# Minibinder design against an IrrE N-terminal-like domain-containing protein

A phenylalanine on one of the target's strands meets the binder in two ways: its backbone pairs with a binder strand, and the residue also lies against a binder helix. The target is an IrrE N-terminal-like domain-containing protein, possibly a single domain of it, and the binder is an 89-residue minibinder.

Target sequence: MLSHNDIRIGFKKLGRKKVLGLAYKEENRIEIDSSLKGKDFINVTIHELLHILHPYLLEEEIDNSANVITHFLDKYGVIKTEENSNKIV

Starting binder: MTKSEGIQLLLSILERDFTENLGDKFISVTAEYDKREDAFNIYFRFRNKKGNEEIYLYIADAEDLTSPEEVRETAADAFDFIDYVFRNQ

All structures here are models, and the binding effects estimated from them have not been tested experimentally.

Initially, Leu57 and Ile59 on binder strand 3 form backbone hydrogen bonds with that phenylalanine, Phe11. Binder helix 2 lies across target Phe11, Lys13, Ser34 and Lys37, while binder Asp61 and Asp64 form salt bridges with target Lys12 and Arg16. Each candidate changes the working design, meaning the best binder so far.

## The strand and helix around target Phe11

The first candidate combines Ile59Tyr with Phe81Asn and is predicted to boost binding. Tyr59 keeps the strand pairing and the contacts with target Gly10, Lys12 and Glu31, and also reaches Arg29. Asn81 stays against target Phe11 and Ser34, adding a hydrogen bond to the Ser34 backbone. Elsewhere, binder Val85 gains contact with target Phe11, while binder Glu37 loses its salt bridge to target Arg29. Either change could account for the gain, and both enter the working design.

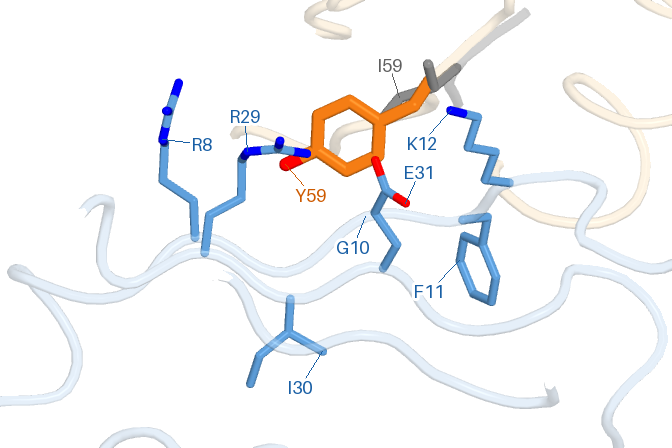
Ile59Tyr beside target Gly10, Lys12, Arg29 and Glu31, with the old side chain gray, the new one orange and target residues blue. The close-ups each come from a single predicted structure, whose polar contacts are dashed; the text follows the consensus of the predictions, so the two can differ.

With Asn81Leu, predicted binding is far weaker. Leucine's side chain cannot replace the hydrogen bond to target Ser34, and its branched bulk may fit poorly beside that loop. The modeled complex is too uncertain to distinguish these explanations. Asn81 stays.

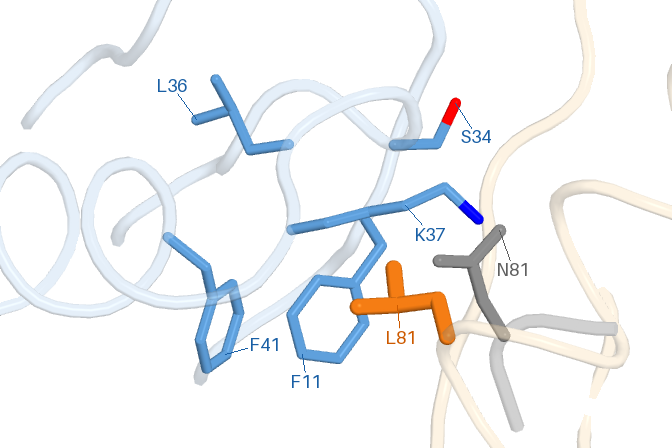
Asn81Leu near target Phe11, Ser34 and Leu36.

The pair Tyr43Phe and Ile82Val is strongly disfavored by the calculation. In the working design, Tyr43 on strand 2 only grazes target Arg8, while Ile82 on helix 2 rests against target Phe11. Removing a hydroxyl and a methyl group could disturb the interface or the binder's own fold, but no reliable complex emerges to show which. Neither change is kept.

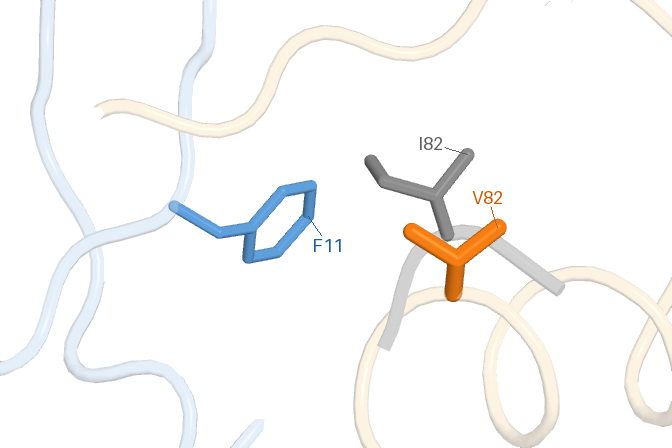
Ile82Val next to target Phe11.

## Along the binder's sheet

Leu57Ala with Tyr58Phe is predicted to diminish binding sharply. On strand 3, Leu57 contacts target Arg8 and pairs with the Phe11 backbone, while Tyr58 leans on target Phe11. Both replacements can still make backbone hydrogen bonds, so lost leucine packing or the missing tyrosine hydroxyl may be responsible. The candidate cannot be placed reliably on the target and is dropped.

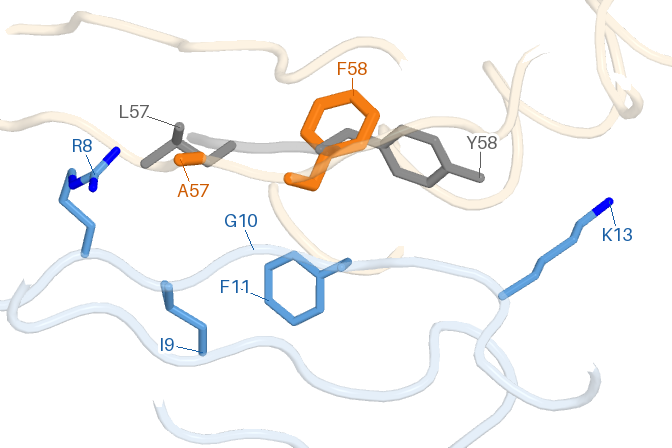
Leu57Ala and Tyr58Phe opposite target Arg8, Gly10 and Phe11.

Glu32Gln and Asp61Ile together are predicted to be severely damaging. Glu32 on binder strand 1 has no consistent target partner, whereas Asp61 on strand 3 forms a salt bridge with target Lys12. Losing that charge pair is a plausible cause, although the changes are not separated and the new binding geometry is unresolved. Both acids remain.

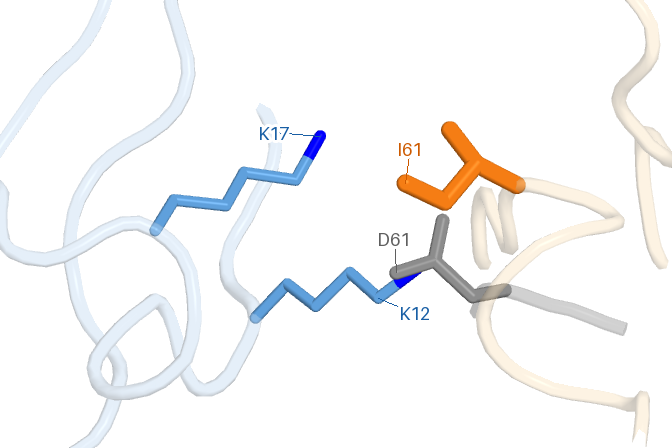
Asp61Ile near target Lys12 and Lys17.

The calculation strongly disfavors Tyr59Trp. Tyrosine lies across target Gly10, Lys12, Arg29 and Glu31, and tryptophan's larger fused ring may not fit among them. That is an inference, since this candidate gives no dependable complex. Tyr59 is retained.

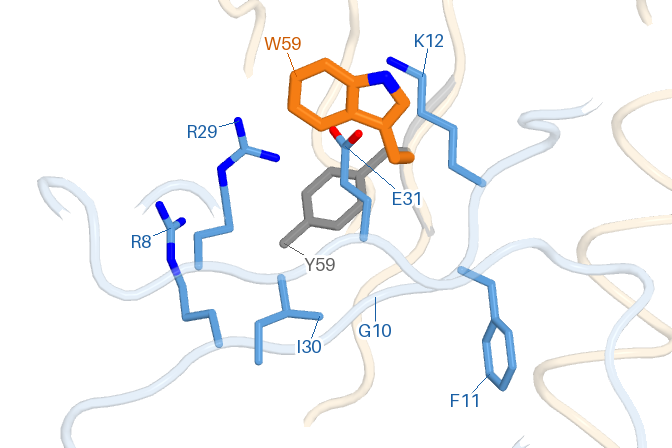
Tyr59Trp laid onto the earlier design's pose, among target Gly10, Lys12, Arg29 and Glu31.

Predicted binding is also much weaker for Tyr59Met with Ile82Val. A flexible chain replaces the ring on the target's strands, and a residue contacting target Phe11 is shortened; the resulting contacts are uncertain. Both candidates containing Ile82Val fare badly, which casts suspicion on it without isolating it. The working design is unchanged.

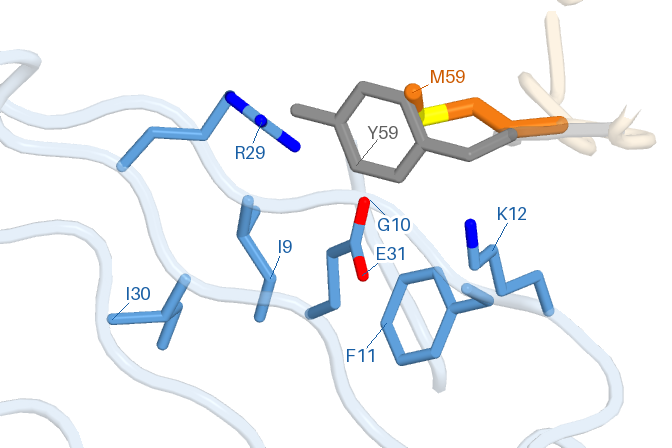
Tyr59Met facing target Gly10, Lys12, Arg29 and Glu31.

## Helix 2 and the target's Ser34 loop

Asn81Ala is predicted to boost binding. Alanine keeps the contact with target Ser34 but gives up the hydrogen bond and the contact with Phe11. Nearby, binder Asp80 gains a salt bridge to target Lys37, and binder Tyr84 hydrogen-bonds to the target Gly38 backbone while leaving Glu82. A small side chain probably lets the helix settle against the loop, suggesting that leucine's earlier problem is bulk. Ala81 joins the working design.

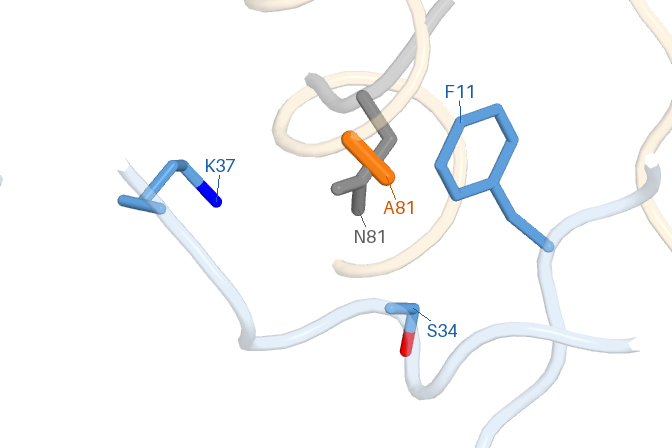
Asn81Ala beside target Phe11, Ser34 and Lys37.

Asp80Gln with Tyr84Gln leaves predicted binding about the same. Gln80 trades the salt bridge for hydrogen bonds to target Lys37 and the Ser34 backbone. Gln84 still touches target Lys37 but lacks tyrosine's bond to Gly38. The polar gains and losses may offset each other, and neither change is adopted.

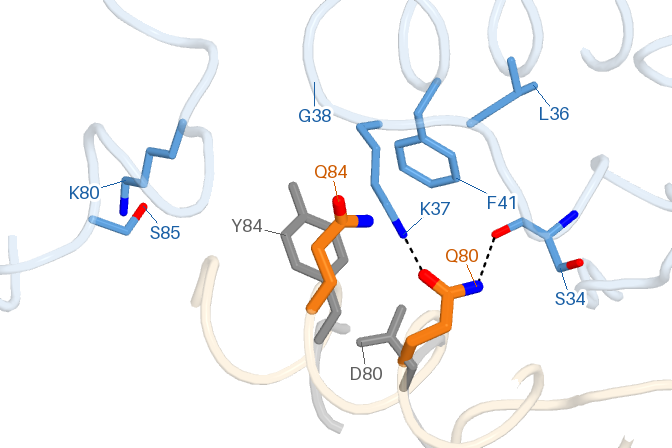
Asp80Gln and Tyr84Gln near target Ser34, Lys37 and Gly38.

Val85Ala is predicted to be tolerated, with no clear gain. Alanine touches target Phe11 just as valine does, and binder Ala81 now reaches it too, so valine's extra bulk seems dispensable. The working design keeps Val85.

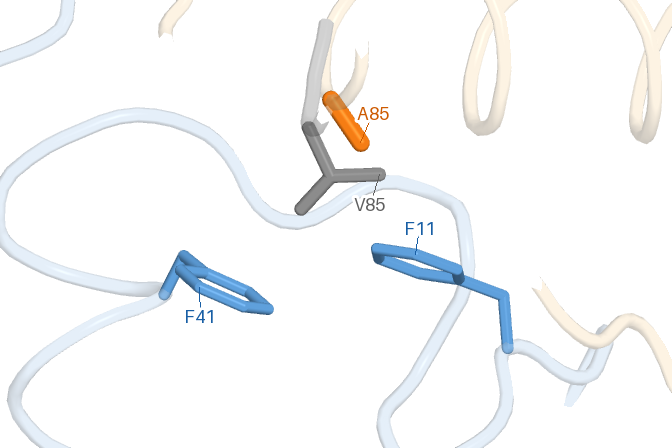
Val85Ala next to target Phe11 and Phe41.

The calculation is essentially indifferent to Asp80Ser. The salt bridge with target Lys37 dwindles to a glancing contact, suggesting that this charge pair contributes little, as is common where water competes for charged groups. Asp80 stays.

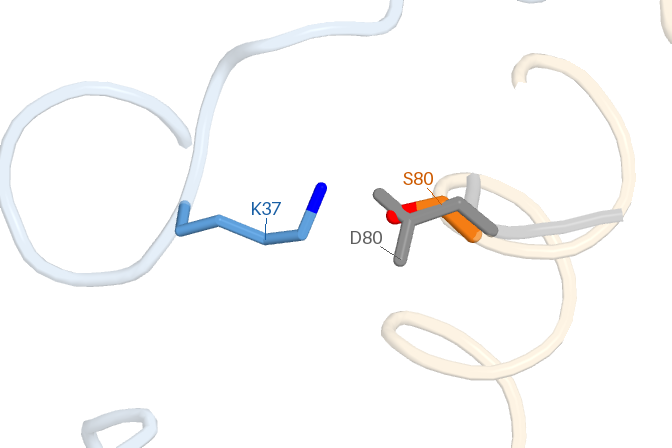
Asp80Ser opposite target Lys37.

Combining Ala81Tyr and Tyr84Asn is predicted to diminish binding greatly. A large ring replaces the methyl group beside target Ser34, while asparagine may be too short to reach target Lys37 and Gly38 as Tyr84 does. Crowding at position 81 would fit the earlier results, but no trustworthy complex confirms it. Both changes are discarded.

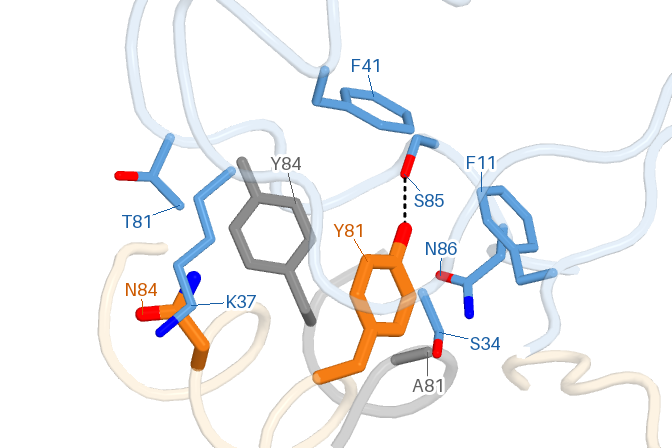
Ala81Tyr and Tyr84Asn near target Phe11, Ser34, Lys37 and Phe41.

## The target's basic residues and neighboring surface

With Asp61Trp and Asp77Glu, predicted binding is weaker. Trp61 touches target Lys12, Arg16 and Lys17 and hydrogen-bonds to the Lys13 backbone, but the salt bridge to Lys12 is gone. On helix 2, Glu77 gains a salt bridge to target Lys13 and loses the hydrogen bond to Ser34. The added contacts apparently do not compensate for what one or both aspartates provide, so both are retained.

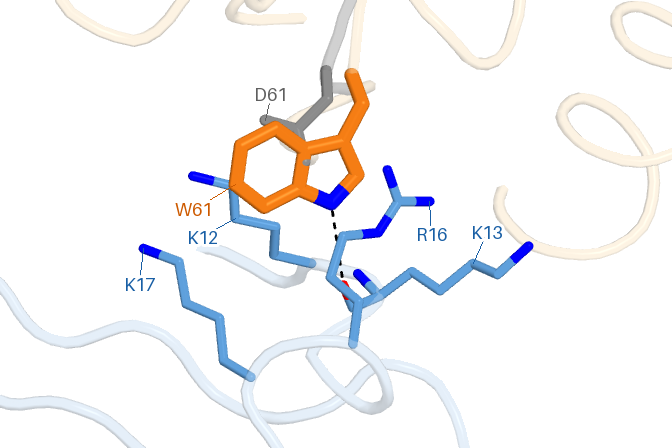
Asp61Trp among target Lys12, Lys13, Arg16 and Lys17.

Tyr43Met makes little difference to predicted binding. The marginal contact with target Arg8 disappears, as does the contact between binder Leu57 and target Gly10. Tyr43 stays, but its hydroxyl seems unnecessary, which points further toward Ile82Val as the problem in its pairing with Tyr43Phe.

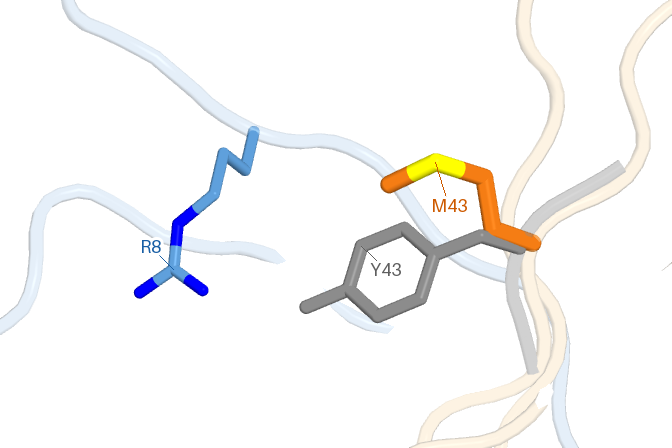
Tyr43Met near target Arg8.

Tyr59Ile together with Glu63Gln is favored by the calculation. The restored isoleucine keeps the backbone pairing with target Phe11 and the contacts with Lys12 and Glu31, but no longer reaches Gly10 or Arg29. In the loop after strand 3, Gln63 rests against target Arg16 where glutamate formed a salt bridge. Binder Tyr84 gains contact with target Phe41, while binder Ile82 leaves target Phe11. These contacts do not clearly explain the gain or assign it to either change. Both are carried forward.

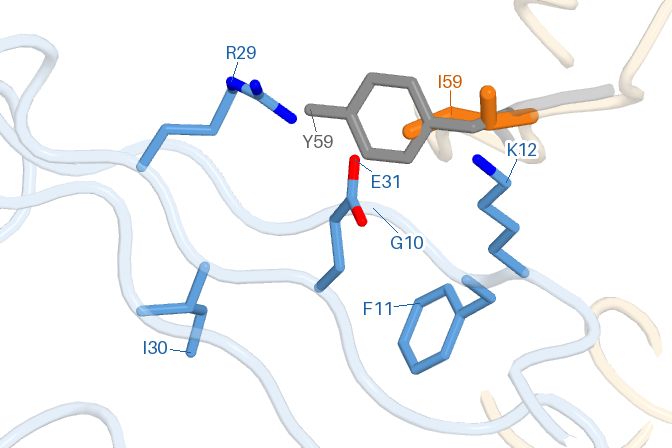
Tyr59Ile facing target Phe11, Lys12, Arg29 and Glu31.

Ala81Leu is predicted to be highly damaging. Leucine touches target Phe11 as well as Ser34, but binder Asp80 and Tyr84 both lose target Lys37, and Tyr84 loses its bond to the Gly38 backbone. The larger side chain probably wedges the helix away from the loop. Ala81 stays.

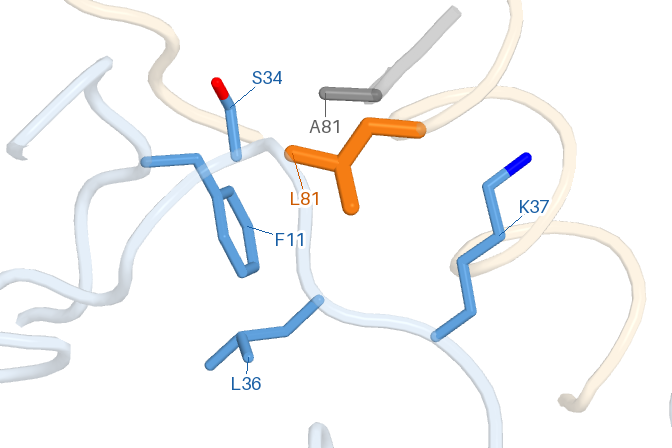
Ala81Leu beside target Phe11, Ser34, Leu36 and Lys37.

## The whole interface

The best design overall differs from the start by Glu63Gln and Phe81Ala, with position 59 back at isoleucine. Its predicted binding is far stronger than the starting binder's, and its interface is modeled with confidence.

Final binder: MTKSEGIQLLLSILERDFTENLGDKFISVTAEYDKREDAFNIYFRFRNKKGNEEIYLYIADAQDLTSPEEVRETAADAFDAIDYVFRNQ

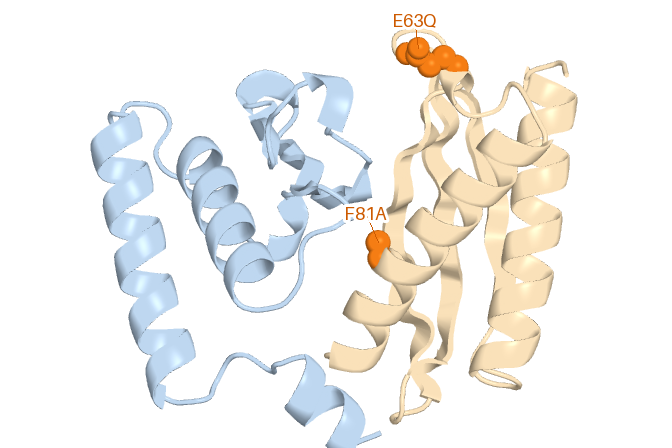
The final complex, with the target pale blue, the binder pale orange and the side chains changed by Glu63Gln and Phe81Ala as orange spheres.

The predictions favor a binder that pairs with the target Phe11 backbone through positions 57 and 59, with isoleucine or tyrosine at 59 lying against target Lys12 and Glu31. In the favored design, acidic Asp61 and Asp64 meet the target's Lys12 and Arg16 patch, neutral Gln63 sits alongside, and Asp77 hydrogen-bonds to target Ser34.

The clearest preference is for a small side chain at binder position 81, where alanine appears to let Tyr84 engage target Lys37 and Gly38. Binder positions 43, 80 and 85 accept some variation. The calculations argue against leucine, and probably other bulky residues, at 81, and against tryptophan at 59. On the less direct evidence of paired changes, they also favor preserving binder Leu57, Tyr58, Ile82 and the negative charge at 61.